The target is an acetyltransferase from Microvirga.

Target sequence: MADDIRFANIEDAAAVAQLVREMDRHYRPGEDLRPEADYRRVVEETIANHEGTRFVLARDGEGRDVGLACVAILRPGRDLRGLLYLKDLYVVETARGLGIGTRIIGFLAGFANKNDIGRIDFTADGDNASAQRLYGALGGVVKEKVYYTLPTEVLGALAASWPDI

Starting minibinder sequence: SPTEEADARLVAIADFLVEARRNKKPGGPVLSEAEMRDTHAMFNEIRDNVSPENRDFYGDLRNVLRFMVEADGVEIDFNQ

Predicted starting complex, target first:
Amino acid sequence: MADDIRFANIEDAAAVAQLVREMDRHYRPGEDLRPEADYRRVVEETIANHEGTRFVLARDGEGRDVGLACVAILRPGRDLRGLLYLKDLYVVETARGLGIGTRIIGFLAGFANKNDIGRIDFTADGDNASAQRLYGALGGVVKEKVYYTLPTEVLGALAASWPDI
Amino acid sequence: SPTEEADARLVAIADFLVEARRNKKPGGPVLSEAEMRDTHAMFNEIRDNVSPENRDFYGDLRNVLRFMVEADGVEIDFNQ
């Protein structure tokens, strides 16, 4: 069970980077990941930037980093209250079954309640039935929206065509 | 198999909790105290047989029940 859940600071950058890279390996097995140094640099820049992207770190009673969330806080939002987007939620395999994911969500809910954030938004992949069930059981409301992505090659093509489009 | 049965029961618990949230009356509880105790017993019955792939789901879903129990002040021991 996690004994310590908090927003990461710069001293946590190595631990956060390690977990982000582990998460990428978990979700993209067999892919070549970028070097650890690149993860470290990007995490340090993200923490130092203070532009709304933050990491949550869960640590067990033995000081091991066992859980990670990556969040973005958007302002203003509906009724001029903030929106917290939960981008990633990851628990290391050896710490699964301890409810760490729901404890991280509880931490974020407490933070939102204290900081004028009106909702927490997140997605689950359509084929991740367990996540969808968990979020429904937590009281999550399914939003009826179509989610679009402009991929990298489209961004490049559109940029090259400016301003004639 | 006992694992397949436990995993199926875990999904059934999840579906029950999702439906309870959907049917919650304003100002009322999500589950009755009796339902909380029954659900807790169901978690205990399947604990040792849940597949490795569903351990995280089990732990998180059990904590959903724990949050409900604590919010309503019901006395159930989750440290078994």

Every structure and every effect on binding described here is computed, judged from how a modelled interface scores, with nothing measured.

## Step 1: Four swaps in helix 3

The binder takes Phe57→Leu, Gly59→Gln, Asp60→Val and Met68→Ile, and predicted affinity is far lower than for the starting design. The variant has no reliable placement on the target.

Originally, Phe57 rests against the target's Ser130 and Arg133, and Asp60 hydrogen-bonds to the backbone of target Gly101 and Thr102. Gly59 and Met68 only graze the surface. Valine's side chain cannot make those bonds, a plausible cause, though the four swaps cannot be separated. The starting design remains the running best.

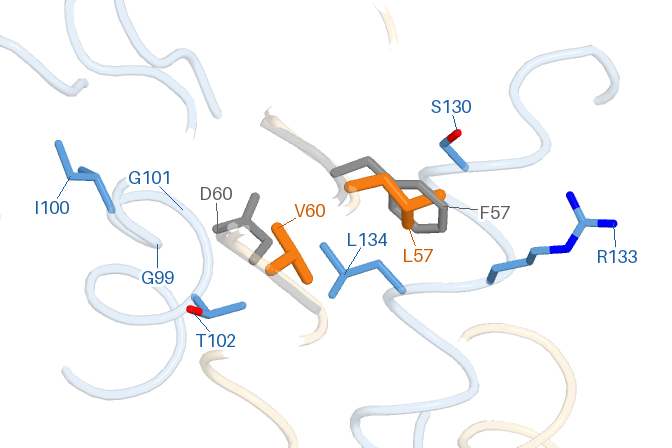
Asp60→Val and Phe57→Leu, laid onto the earlier pose near target Gly101, Thr102, Ser130 and Arg133, with old side chains gray, new ones orange and target residues blue. In every panel, a dashed line is a polar contact in that particular model; the discussion ignores those that don't recur across predictions.

## Step 2: Position 14

With Ala14→Tyr in helix 1, the design is expected to be a much weaker binder. Alanine's methyl group sits against the target's Arg133, while the tyrosine variant finds no dependable pose. There is probably too little room for a ring, and alanine stays.

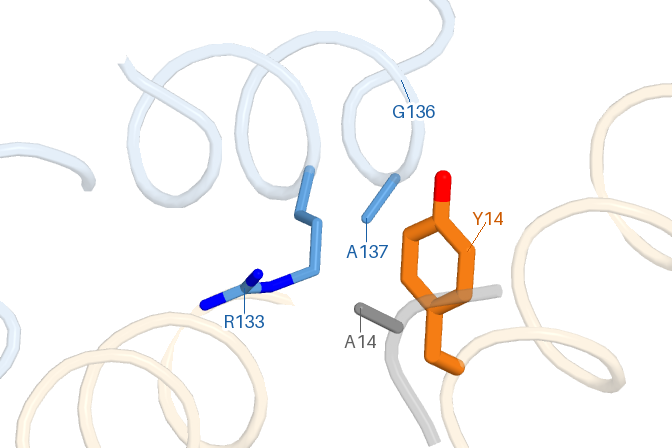
Ala14→Tyr beside target Arg133, Gly136 and Ala137.

## Step 3: Position 14 again

Ala14→Trp scores far below the running best. Tryptophan can stack against arginine, but here alanine's contact with target Arg133 gives way to an uncertain placement. Crowding would explain both aromatic results, and the swap is dropped.

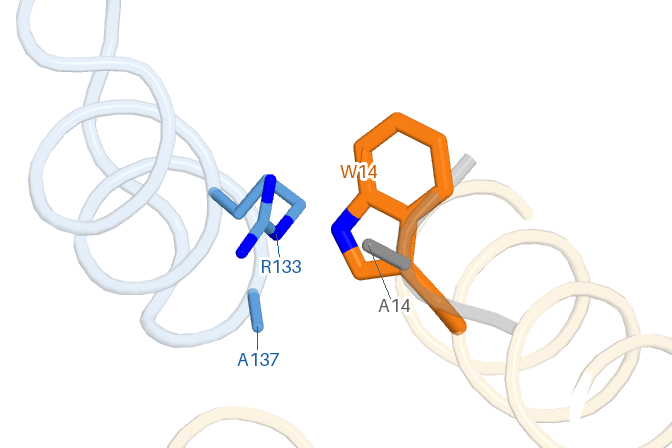
Ala14→Trp with target Arg133 and Ala137.

## Step 4: Positions 57 and 60

Phe57→Tyr with Asp60→Lys is predicted to destabilize the complex severely. No convincing pose emerges. Tyrosine adds a hydroxyl to the ring that lay against target Ser130 and Arg133. Lysine replaces a short hydrogen-bond acceptor with a long, positive donor, probably a poor partner for the backbone at target Gly101 and Thr102. Either could be responsible, and neither is kept.

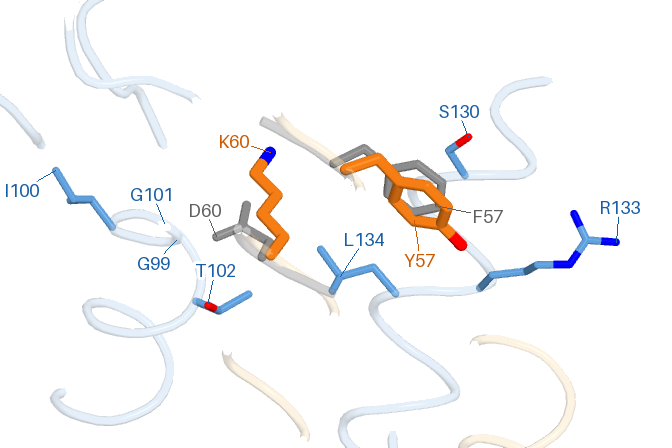
Asp60→Lys and Phe57→Tyr near target Gly101, Thr102, Ser130 and Arg133.

## Step 5: Position 60

Asp60→Asn is expected to enhance affinity, and it joins the running best.

Like aspartate, asparagine nestles against target Gly99, Gly101, Thr102 and Leu134 and hydrogen-bonds to the backbone of Gly101 and Thr102. The binder's Asn63 loses some packing against Thr102, so the contacts do not explain the gain. A neutral amide may be cheaper to shield from water than a charged carboxylate.

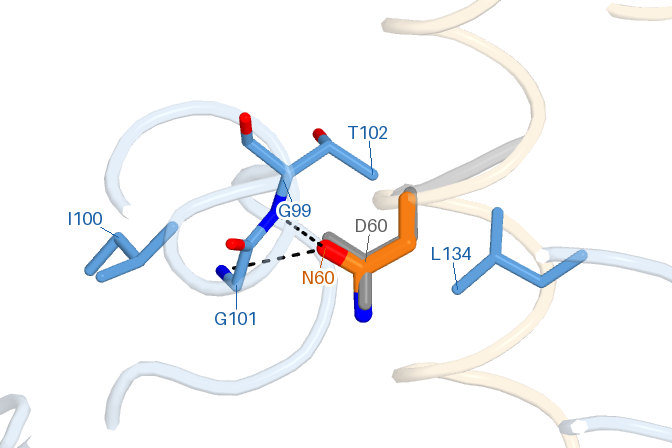
Asp60→Asn among target Gly99, Gly101, Thr102 and Leu134.

## Step 6: Position 21

Predicted affinity is lower with Arg21→Asp in helix 1. Arginine hydrogen-bonds to the backbone of target Ala137 and Leu138 and lies along them and Gly139, whereas aspartate only brushes Gly136 and Gly139. The binder's Leu17 also loses its packing against Ala137.

Backbone carbonyls at the end of a helix favor a donor, and aspartate seems both too short and unable to donate. Arginine is retained.

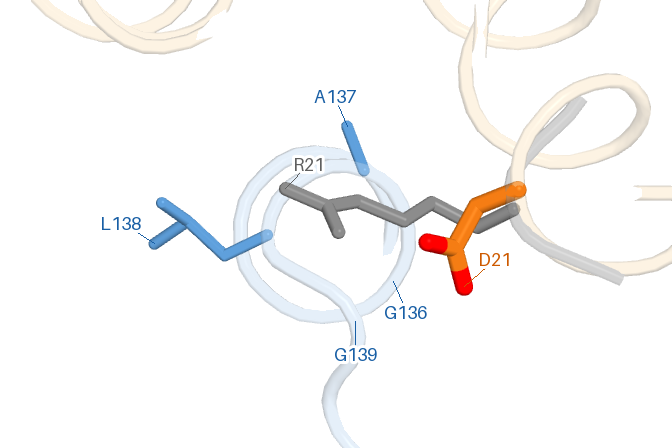
Arg21→Asp facing target Gly136, Ala137, Leu138 and Gly139.

## Step 7: Position 64

Val64→Gln in helix 3 is expected to reduce affinity sharply. Glutamine keeps valine's contact with target Ala137 and Leu138 and adds hydrogen bonds to the backbone of Leu134 and Leu138. The binder's Asn63 and Phe67 also gain packing against target Thr102 and Arg103, respectively.

However, binder Arg21 loses its Ala137 packing and its bond to Leu138, and Asn63 loses its bond to Thr102. A longer, polar side chain on this hydrophobic patch apparently disturbs its neighbors more than the new bonds repay. Valine stays.

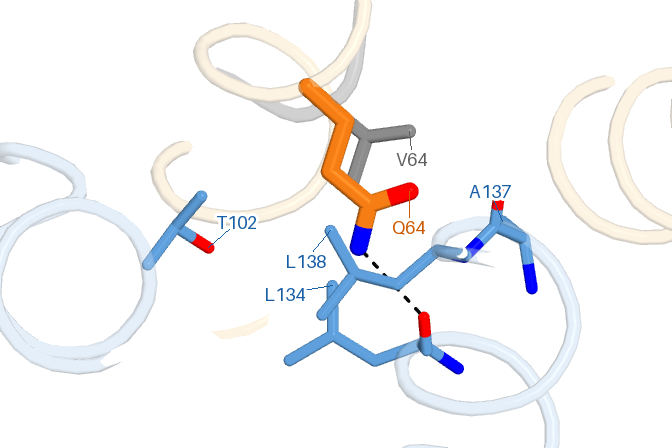
Val64→Gln with target Thr102, Leu134, Ala137 and Leu138.

## Step 8: Four swaps across helices 1 and 3

Together, Leu17→Tyr, Phe57→Tyr, Val64→Ser and Arg66→Ala score far below the running best. The variant cannot be placed with confidence.

Leu17 and Val64 had both met the target's Ala137, and the swaps put a bulky ring at one position and a small polar group at the other. Arg66 had only skimmed target Met1. Tyr57 recurs from step 4, again in company, so its own effect is unknown. All four are discarded.

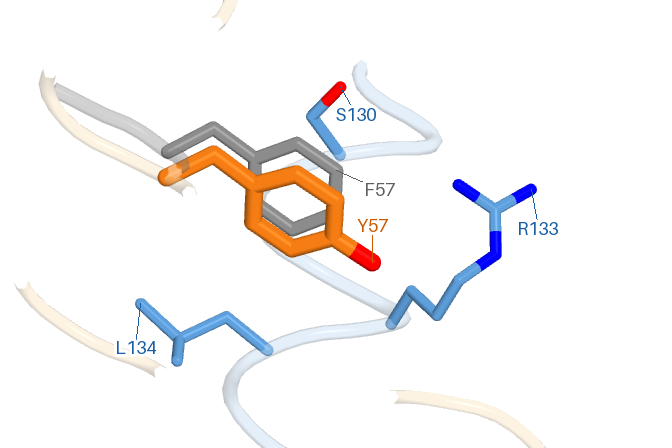
Phe57→Tyr near target Ser130, Arg133 and Leu134.

## Step 9: Positions 14 and 55

Ala14→Leu plus Arg55→Tyr gives what is expected to be a far weaker binder, and neither is carried forward. Arg55, in helix 3, had lain along the target's loop at Arg96 and Gly97, and Ala14 against Arg133. The variant has no trustworthy pose. Crowding at position 14 would fit the earlier steps, but the swap at 55 may also contribute.

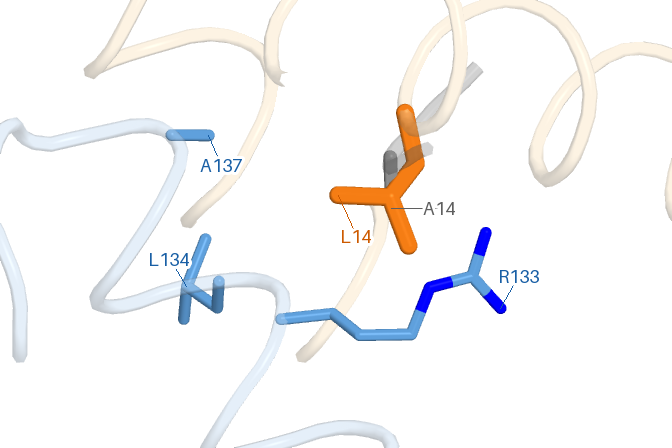
Ala14→Leu beside target Arg133, Leu134 and Ala137.

## Step 10: Positions 63 and 66

With Asn63→Val and Arg66→Glu in helix 3, predicted affinity is much higher. The pair enters the running best.

Valine trades asparagine's hydrogen bonds to target Gly99 and Thr102 for packing against Gly99, Thr102 and Arg103. Glutamate forms a salt bridge with Arg103, where the starting design had placed a like charge nearby. The binder's Asn60 gives up its bond to the Gly101 backbone. Closer nonpolar fit and charge pairing are both plausible benefits, but neither swap is tested alone.

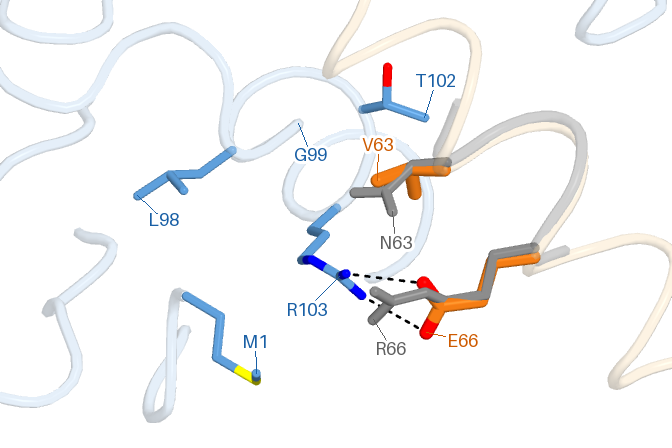
Asn63→Val and Arg66→Glu with target Gly99, Thr102 and Arg103.

## Step 11: Positions 60 and 79

Asn60→Lys and Asn79→Val are predicted to destabilize the complex greatly, so both are dropped. Asn60 had hydrogen-bonded to target Thr102, including its backbone, while Asn79, in a loop, scarcely reached target Met1. As with the earlier lysine variant, no credible pose results. Position 60 is the likelier cause, since lysine seems too long for that close-fitting site.

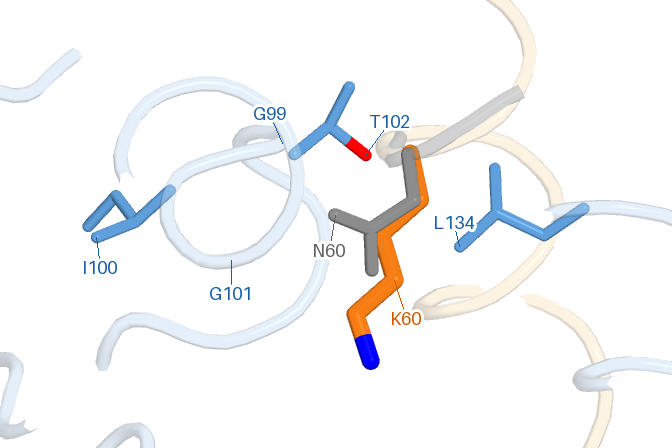
Asn60→Lys near target Gly99, Gly101, Thr102 and Leu134.

## Step 12: Position 17

Leu17→Met in helix 1 leaves predicted affinity essentially unchanged. Leucine sits against the target's Ala137, and the more flexible methionine touches it only lightly, suggesting that this contact contributes little. The running best keeps leucine.

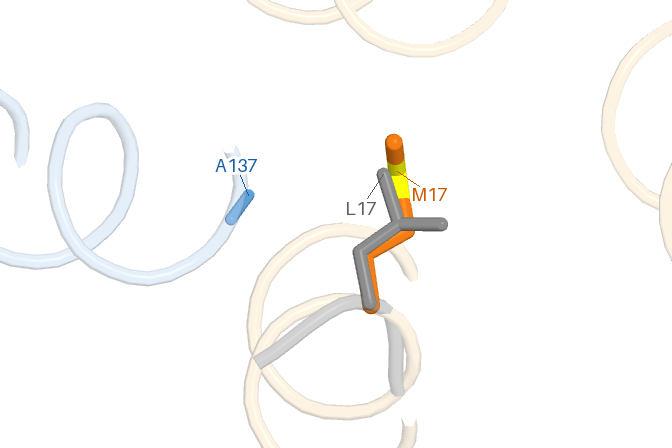
Leu17→Met next to target Ala137.

## Step 13: Position 42

Met42→Gln scores about level with the running best. Neither side chain at this helix 2 position makes lasting contact with the target, which probably explains the indifference. The swap is not adopted.

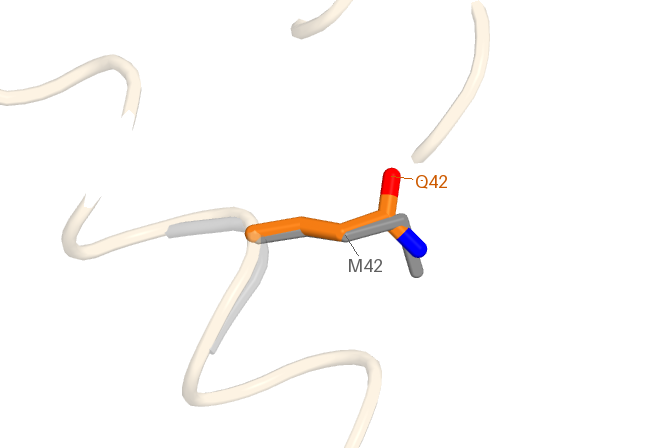
Met42→Gln, with no target residue close enough to draw.

## Step 14: Positions 17, 21, 72 and 79

Combining Leu17→Met, Arg21→Gln, Asp72→Glu and Asn79→Ser is expected to make a stronger binder. All four pass into the running best.

Gln21 still hydrogen-bonds to the backbone of target Ala137 and lies against Ala137 and Gly139, but lets go of Leu138. Unlike aspartate, it retains a donor and enough reach. Met17, which made no difference alone, only grazes Ala137. Glu72 in helix 3 and Ser79 have no steady target partner. The contacts do not account for the gain, and no single swap can be credited.

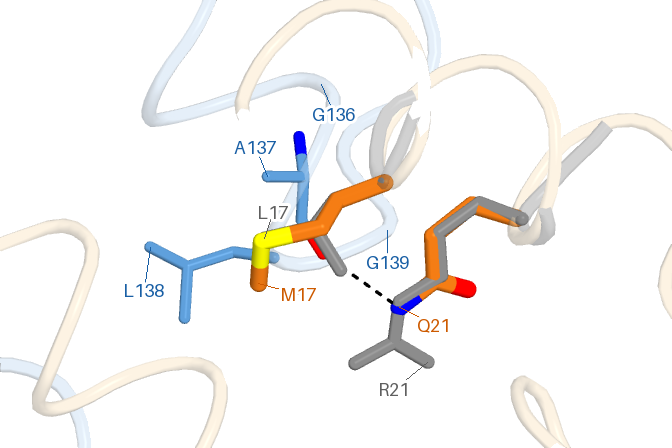
Arg21→Gln and Leu17→Met near target Gly136, Ala137, Leu138 and Gly139.

## Step 15: Positions 21 and 60

Gln21→Arg and Asn60→Asp, both returns to starting residues, score below the running best.

Arginine recovers the hydrogen bond and packing with target Leu138, and the binder's Asp56 gains a salt bridge to target Arg96. Asp60 still bonds to Thr102, though less extensively, and loses contact with Gly99. Step 5 suggests that aspartate is the liability, although arginine's share is unresolved. Gln21 and Asn60 stay.

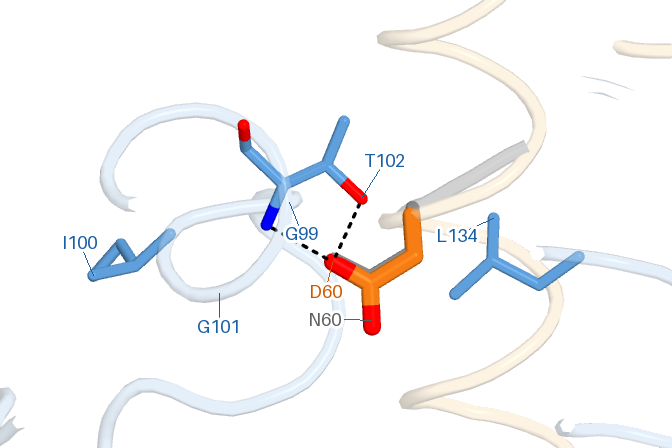
Asn60→Asp among target Gly99, Gly101, Thr102 and Leu134.

## Step 16: Position 49

Asn49→Asp is expected to have no appreciable effect on affinity. It adds a negative charge in helix 2, where neither residue engages the target steadily. The running best is unchanged.

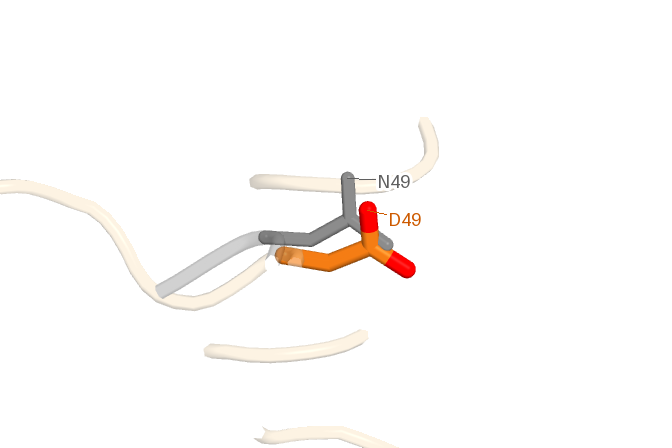
Asn49→Asp, with no target residue near enough to show.

## The final design

The overall best is the design from step 14, carrying Leu17→Met, Arg21→Gln, Asp60→Asn, Asn63→Val, Arg66→Glu, Asp72→Glu and Asn79→Ser. Its interface is modelled with confidence, and its predicted affinity is far higher than the starting design's.

Final sequence: SPTEEADARLVAIADFMVEAQRNKKPGGPVLSEAEMRDTHAMFNEIRDNVSPENRDFYGNLRVVLEFMVEAEGVEIDFSQ

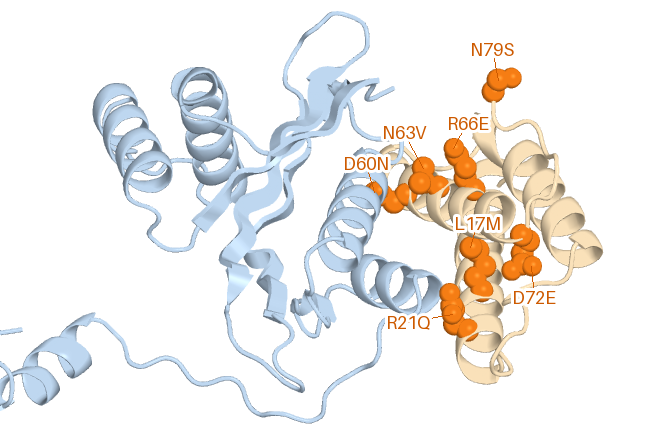
The final complex, with the target pale blue, the binder pale orange and side chains that differ from the start as orange spheres.

## What this target wants

The predictions favor a close fit from the binder's helices 1 and 3. Around target Arg133, the design uses Val11, Ala14, Val18 and Phe57 for packing and Asp15 for a salt bridge. Of these, only position 14 is varied alone, and it favors staying small. Position 21 appears to need a donor that reaches the backbone of target Ala137, such as glutamine or arginine.

In helix 3, the predictions favor a short, neutral amide at 60, bonded to target Thr102, and a compact hydrophobe at 64 against Ala137 and Leu138. Valine at 63 and glutamate at 66 are favored as a pair beside target Arg103. Binder Arg55 and Asp56 contact the target's Arg96, and Phe67 meets its Thr102 and Gly106.

The models argue against bulk at 14, aspartate at 21, glutamine at 64 and, less certainly, lysine or valine at 60. As steps 7 and 15 show, new hydrogen bonds or salt bridges need not raise predicted affinity when other contacts are lost.